The target is a pyridoxamine 5'-phosphate oxidase family protein from Varibaculum.

Target sequence: MTIPVPLYRLPEAMACFNSASLITLPYGAHVKVHTVDPILEDGRLVIRNARDSALRNGAANPNVTLIWQSPYPHGWSLVVDGQAWANGPNLMIDYESGILHRPRYHNDGPQWVWQDGERPPQ

Starting antibody Fv, with VH and VL each numbered sequentially: VH: QITLKESGPTLVKPTQTLTLTCTFSGFSMEWSAMGLSWIRQPPGKALEWLASIYSNDIKYNNPSLKSRLTVTKDTSKNQVVLTMTNMDPVDTATYYCARLPNIFEARHGFDIWGQGTLVTVSS VL: DIQMTQSPSSLSTSVGDRVTITCRASQDISDFLAWYQQKPGKAPKLLIYAADKLYSGVASRFSGSGSGTDFTFTISSLQPEDVATYFCQQTLKLPLTFGQGTKLEIK

Computed backbone of the complex, before any changes:
Amino acid sequence: MTIPVPLYRLPEAMACFNSASLITLPYGAHVKVHTVDPILEDGRLVIRNARDSALRNGAANPNVTLIWQSPYPHGWSLVVDGQAWANGPNLMIDYESGILHRPRYHNDGPQWVWQDGERPPQ
Amino acid sequence: QITLKESGPTLVKPTQTLTLTCTFSGFSMEWSAMGLSWIRQPPGKALEWLASIYSNDIKYNNPSLKSRLTVTKDTSKNQVVLTMTNMDPVDTATYYCARLPNIFEARHGFDIWGQGTLVTVSS
Amino acid sequence: DIQMTQSPSSLSTSVGDRVTITCRASQDISDFLAWYQQKPGKAPKLLIYAADKLYSGVASRFSGSGSGTDFTFTISSLQPEDVATYFCQQTLKLPLTFGQGTKLEIK
């Protein structure tokens, strides 16, 4: 099950999650994954004081992905694709698209979506 | 079931401040990841989005009106309040409270509306 | 800001006819589009969300299509109760913006 997330609703979606994983694409190697706490400033995602490899990888290949996982088994994930660039020690990410995702192929997932007035799974 | 009802004055004078209240039922702003919005419609004209407030106190104002608008919530009273300063006759409109469903419901429109309240701005 | 332009501004057709209304966005909004029906003196009623998805409880004669900048709203067989003004709305970016509306009447 996939729910598209427009940028202005991204803060609402992010508030349901904890830390994210940042995925960057080094040339000729496995993807690099960092635990990060992005913030949304002026319509842009910012990772302050990013690791050197994240800055290098993002500068060389701006295609990056952020994923937030639910702390609960089979919970929702928030997946954001963006275009990265370095600004000093910070990795800046211009939002391209975002989705809330929950696999439908597992029999142990819920078959319902949020009802009005219900809170998302924690 | 969710219901929304607008309340406040129907007549204000130019330069006065308008305060409108949206009273809602059928959900809790403490538990929901959804937003309530203020939208107005001048007679015979298009709808104009004014402001939104979300359960986690994230707020957005229409930039064309930004310094004039304040939106707040009182979760203990199930109310959202719009304050709009320096009213002018061009602000005469029907003012609606409307709901955006929470992001997990895969809905992206205003699915529940109050009945609206006509506010006339004249001397 | 994303401008939403509807056409036609008004339309008069007969009961049973197919009705088509178009909406154009000033920039790519993917499928982030809703359609509303508004009767005089009433609040808008959501009909279509995500460009082509029918809102719960809405009659199946209503449909939507399109992606990007060009969108179409269709009533397959006009009923007397469908006399209203119809609006599109983009749901992608703030400020949220609405079309000027299409007034639908019966001949």
């Amino acid at each position: 099950m996939t729910i598209p997330v427009p940028l202005y609703r991204l803060p609402e979606a992010m508030a349901c999650f904890n830390s994210a994983s940042l995925i960057t694409l080094p040339y000729g190697a496995h993807v690099k994954v960092h635990t990060v706490d992005p913030i949304l400033e002026d319509g842009r995602l910012v990772i302050r004081n990013a690791r050197d490899s994240a800055l290098r990888n993002g500068a060389a290949n701006p295609n990056v992905t952020l994923i937030w996982q639910s702390p609960y088994p089979h919970g929702w994930s928030l997946v954001v694709d963006g275009q990265a660039w370095a600004n000093g020690p910070n990795l800046m990410i211009d939002y391209e698209s975002g989705i809330l995702h929950r696999p439908r192929y597992h029999n142990d997932g819920p078959q319902w979506v949020w009802q009005d007035g219900e809170r998302p799974p924690q | 079931q969710i219901t929304l009802k607008e309340s406040g004055p129907t007549l204000v004078k130019p330069t006065q401040t308008l305060t409108l209240t949206c009273t809602f039922s059928g959900f809790s702003m403490e538990w929901s990841a959804m937003g309530l919005s203020w939208i107005r419609q001048p007679p015979g004209k298009a709808l104009e989005w004014l402001a939104s407030i979300y359960s986690n106190d994230i707020k957005y104002n229409n930039p064309s009106l930004k310094s004039r608008l304040t939106v707040t919530k009182d979760t203990s009273k199930n109310q959202v309040v719009l304050t709009m300063t320096n009213m002018d006759p061009v602000d005469t409109a029907t003012y609606y409270c409307a709901r955006l469903p929470n992001i997990f419901e895969a809905r992206h429109g205003f699915d529940i509306w109050g009945q609206g309240t006509l506010v006339t701005v004249s001397s | 800001d994303i401008q939403m332009t509807q056409s036609p501004s008004s339309l008069s057709t007969s009961v049973g006819d197919r009705v088509t209304i178009t909406c154009r966005a000033s920039q790519d909004i993917s499928d982030f589009l809703a359609w509303y029906q508004q009767k005089p003196g009433k609040a808008p009623k959501l009909l279509i969300y995500a460009a082509d998805k029918l809102y719960s409880g809405v009659a199946s004669r209503f449909s939507g299509s399109g992606s990007g900048t060009d969108f179409t709203f269709t009533i397959s067989s006009l009923q007397p109760e469908d006399v209203a003004t119809y609006f599109c709305q983009q749901t992608l970016k703030l400020p949220l913006t609405f079309g000027q509306g299409t007034k639908l009447e019966i001949k």

All structures and effects on binding described here are computed, not measured.

Problem: VL L92, in CDR-L3, only grazes target P6 and Y8. What does L92->P do?

Solution: It is predicted to impair binding, so the starting design remains the parent sequence. No reliable pose emerges. Since leucine makes so little contact, proline's restricted backbone may be distorting the loop.

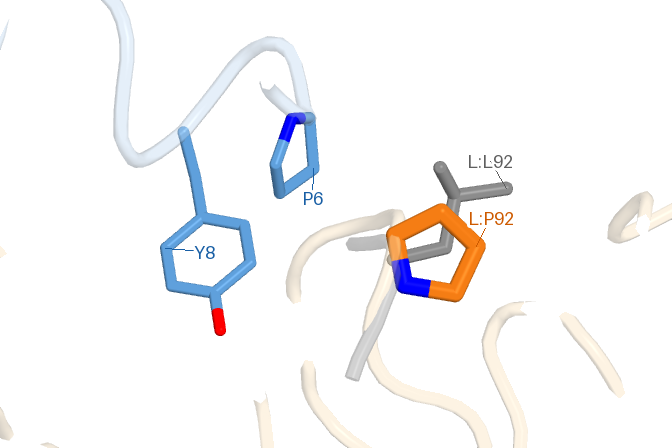
VL L92->P beside target P6 and Y8, with the old side chain gray, the new one orange and target residues blue. Dashes in these pictures mark polar contacts in a single prediction; some don't hold up in repeat predictions, and the text doesn't count them.

Problem: VL L96, also in CDR-L3, rests against target Y8. How does L96->K fare?

Solution: The calculation strongly disfavors it and cannot place the antibody with confidence. Lysine probably brings an unpaired charge where the aromatic ring prefers a nonpolar neighbor.

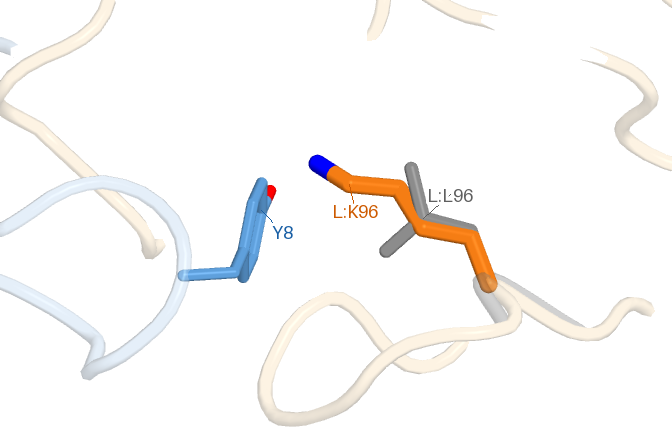
VL L96->K, overlaid on the parent pose, with target Y8.

Problem: VH E105, in CDR-H3, lies against target D116, another negative residue. What follows from E105->D?

Solution: Binding is predicted to weaken greatly, and the pose is uncertain. Aspartate keeps the charge on a shorter side chain, which might disturb the loop without relieving repulsion.

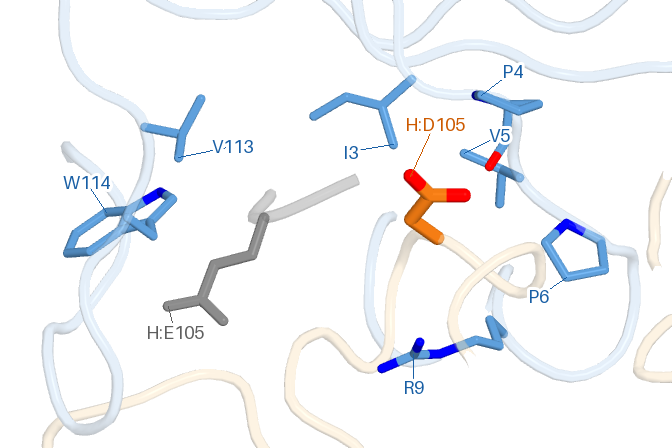
VH E105->D, overlaid on the parent pose, with target residues including R9, V113 and W114.

Problem: VH P101, in CDR-H3, hydrogen-bonds through its backbone to target R9. What is the effect of P101->Y?

Solution: Predicted binding is essentially unchanged, and the parent sequence keeps proline. The backbone bond persists. Gains in CDR-H2, with target Y8, P11 and A15, may offset the lost hydrogen bond from VH H108 to target P4.

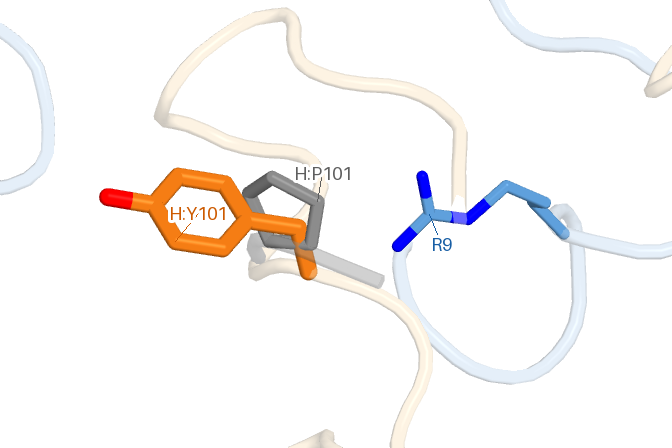
VH P101->Y with target R9.

Problem: VH I103, in CDR-H3, nestles against target R9, E12 and L100, and its backbone bonds to that glutamate. What happens with I103->R?

Solution: The mutation is predicted to diminish binding and is dropped. No dependable pose results. Arginine could in principle pair with target E12, but this partly nonpolar site beside target R9 probably suits a compact, uncharged group.

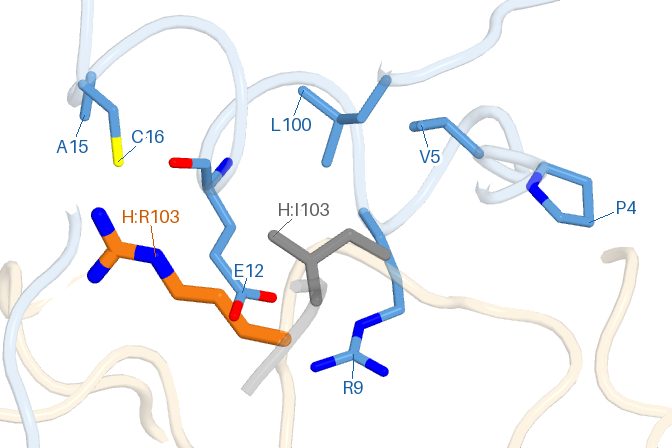
VH I103->R, overlaid on the parent pose, with target residues including R9, E12 and L100.

Problem: VH A33, in CDR-H1, makes only glancing contact with target R9 and E12. What does A33->K bring?

Solution: It is predicted to improve binding and joins the parent sequence. Lysine reaches target C16 and W114, suggesting that its long hydrocarbon stem covers surface that alanine cannot. Elsewhere, VH L100 and H108 engage target R9, and VH F104 meets target F17.

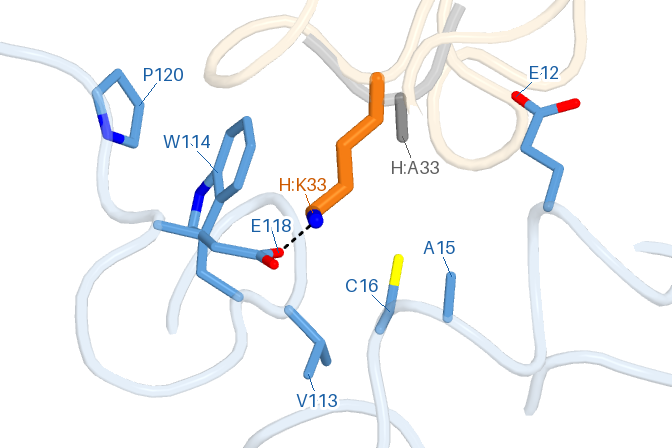
VH A33->K with target residues including E12, C16 and W114.

Problem: The backbone of VH R107, in CDR-H3, hydrogen-bonds to target R9. How does R107->T compare?

Solution: This design is favored by the calculation and becomes the parent sequence. Threonine has no consistent target contact here, but the pose shifts. VH I103 gains target A13, VL F32 gains target V5 and VL L92 gains target P6, while VH K33 and F104 lose target W114 and F17, respectively. Removing a positive charge near target R9 may help.

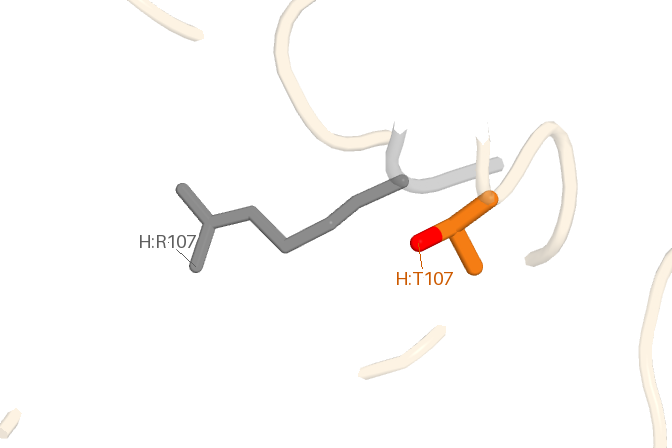
VH R107->T, with no target residue near enough to draw.

Problem: VL L94, in CDR-L3, sits against target Y8. What comes of L94->D?

Solution: It is predicted to weaken binding, so leucine stays. Aspartate scarcely reaches target Y8. The loss of nonpolar cover for that ring apparently outweighs new contacts of VH W31 with target R119 and VH Y60 with target P11.

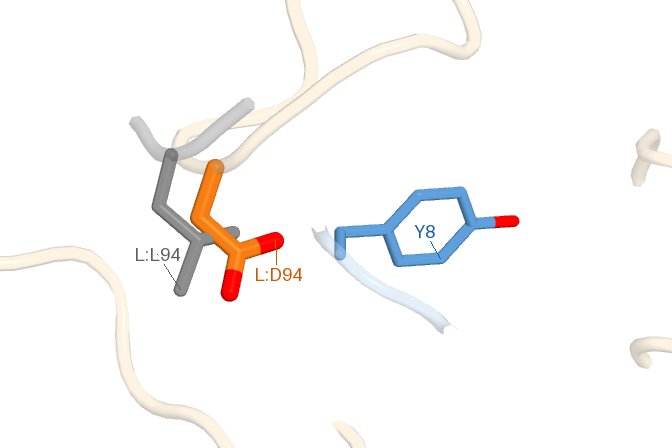
VL L94->D with target Y8.

Problem: VH P101 still makes its backbone hydrogen bond to target R9. What does P101->G do?

Solution: Glycine is predicted to boost binding and is carried forward. The bond survives as the pose moves. VH W31 now meets target R119 and P120, and VH K33 meets target A15, while the contacts gained with VH R107->T disappear. Glycine may allow a backbone shape that seats the antibody better.

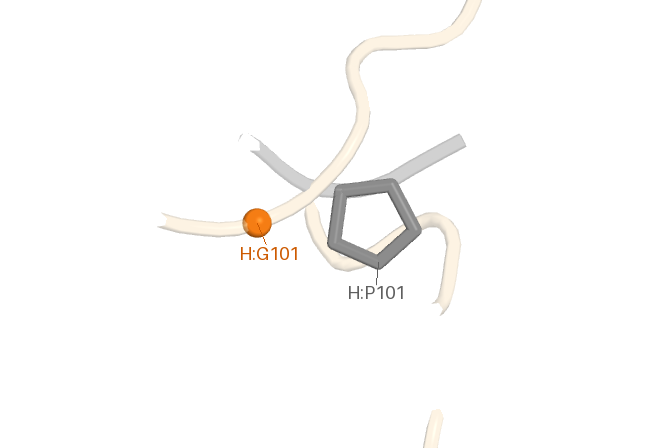
VH P101->G, with no target residue close enough to show.

Problem: VH G101 bonds to target R9 through its backbone. How does G101->A fare?

Solution: It is predicted to impair binding severely, and glycine is retained. The backbone bond remains, and VH R99 even gains a salt bridge with target D116, so the contacts do not explain the result. Glycine's conformational freedom may be what matters.

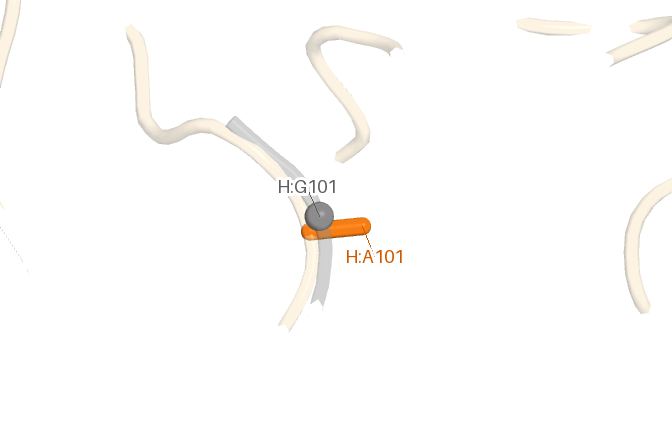
VH G101->A, with no target residue within drawing range.

Problem: VH I103 now lies against target V5, R9, E12 and L100. What is the effect of I103->G?

Solution: The design is heavily disfavored by the calculation, which finds no trustworthy pose. Removing the side chain probably empties a well-filled site. Together with the arginine result, this suggests a need for nonpolar bulk.

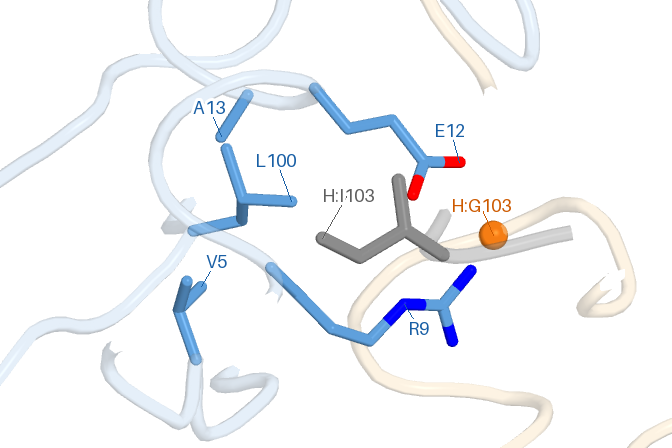
VH I103->G, overlaid on the parent pose, with target V5, R9, E12, A13 and L100.

Problem: VH Y60, in CDR-H2, leans on target Y8 and P11. What happens with Y60->N?

Solution: Predicted binding stays about level, and the parent sequence keeps tyrosine. Asparagine only brushes target Y8, while VH K33 loses target W114 and VH I103 loses target E12. The ring seems dispensable, though the contacts do not show why these losses are tolerated.

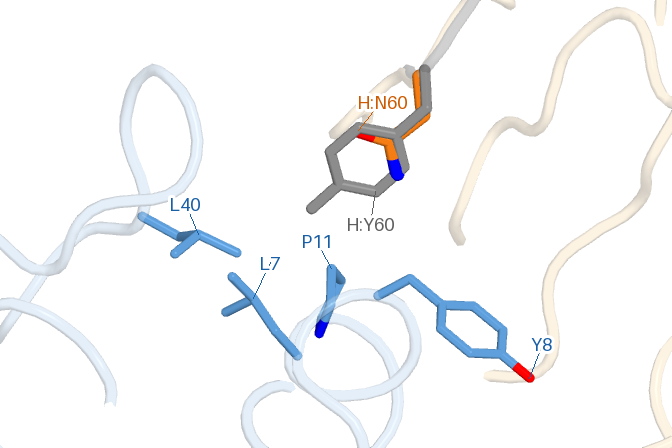
VH Y60->N with target L7, Y8, P11 and L40.

Problem: VH L100, in CDR-H3, presses against target Y8 and R9. What follows from L100->E?

Solution: Binding is predicted to diminish sharply, so the mutation is set aside. Glutamate keeps those contacts and adds a hydrogen bond to target Y8. Other contacts rearrange: VH I58, Y60 and N102 make new ones, but VH Y54 loses target Y8 and P11, and VH K33 loses target A15. Burying a carboxylate probably costs more than the new bond repays.

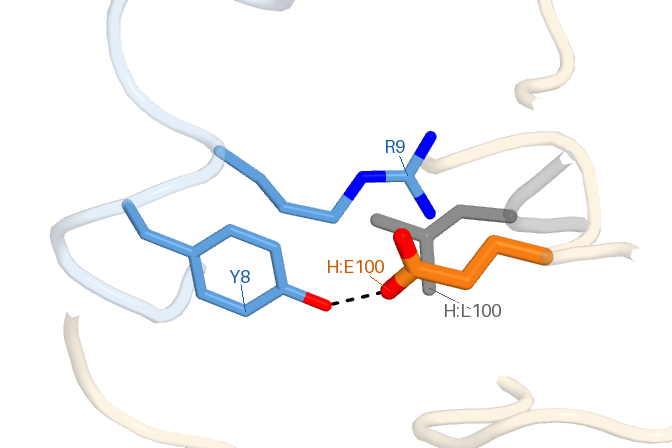
VH L100->E with target Y8 and R9.

Problem: VH Y60 contacts target Y8 and P11 in the parent sequence. How does Y60->G compare?

Solution: The calculation disfavors it, and tyrosine stays. Glycine has no lasting contact with the target, and VH I103 loses target V5. Because asparagine is tolerated, some side chain may be needed here, perhaps to steady the backbone.

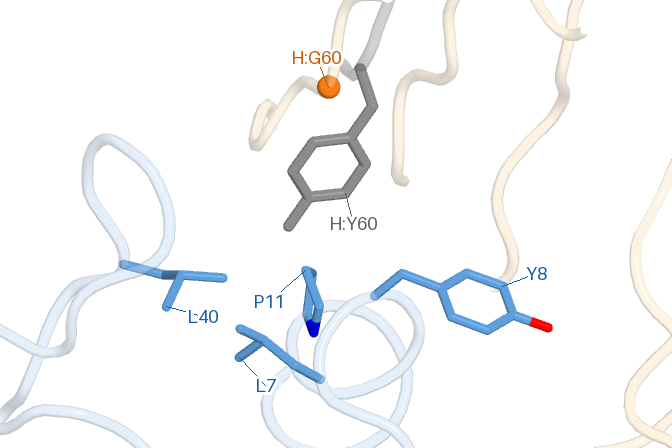
VH Y60->G with target L7, Y8, P11 and L40.

The best design overall combines VH A33->K, R107->T and P101->G. Together they are predicted to strengthen binding greatly over the start, with a confidently modelled interface.

Final sequence: VH: QITLKESGPTLVKPTQTLTLTCTFSGFSMEWSKMGLSWIRQPPGKALEWLASIYSNDIKYNNPSLKSRLTVTKDTSKNQVVLTMTNMDPVDTATYYCARLGNIFEATHGFDIWGQGTLVTVSS VL: DIQMTQSPSSLSTSVGDRVTITCRASQDISDFLAWYQQKPGKAPKLLIYAADKLYSGVASRFSGSGSGTDFTFTISSLQPEDVATYFCQQTLKLPLTFGQGTKLEIK

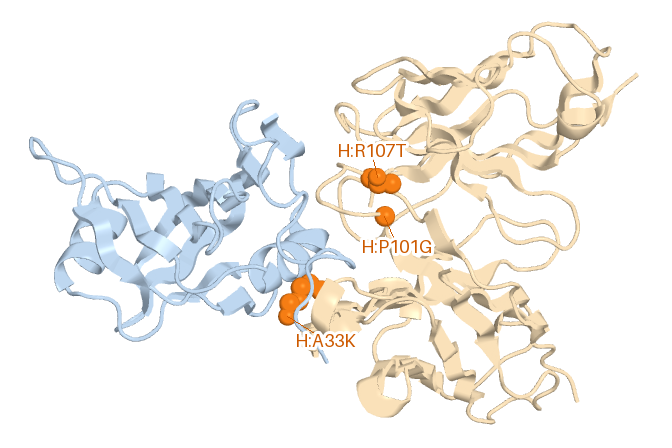
The whole final complex, with the target pale blue, the antibody pale orange and the mutated VH positions 33, 101 and 107 marked by orange spheres.

The predictions favor a binder that wraps the target's N-terminal stretch, especially helical Y8 and R9, in nonpolar side chains. Leucines at VL 94, VL 96 and VH 100 surround target Y8, and VH I103 fits among target V5, R9, E12 and L100. In the final model, the backbones of VH G101 and T107 hydrogen-bond to target R9, and that of VL T91 to target Y8. VH W31, Y54, F104 and H108 and VL F32 add ring contacts, though substitutes for them are untested.

The calculation also prefers lysine at VH 33, reaching target A15, C16 and W114, along with glycine at VH 101, threonine over arginine at VH 107 and glutamate over aspartate at VH 105. Either tyrosine or asparagine serves at VH 60. The predictions argue against charges in place of the nonpolar contacts, even where a polar partner is nearby, against glycine at VH 60 or 103, and against proline at VL 92.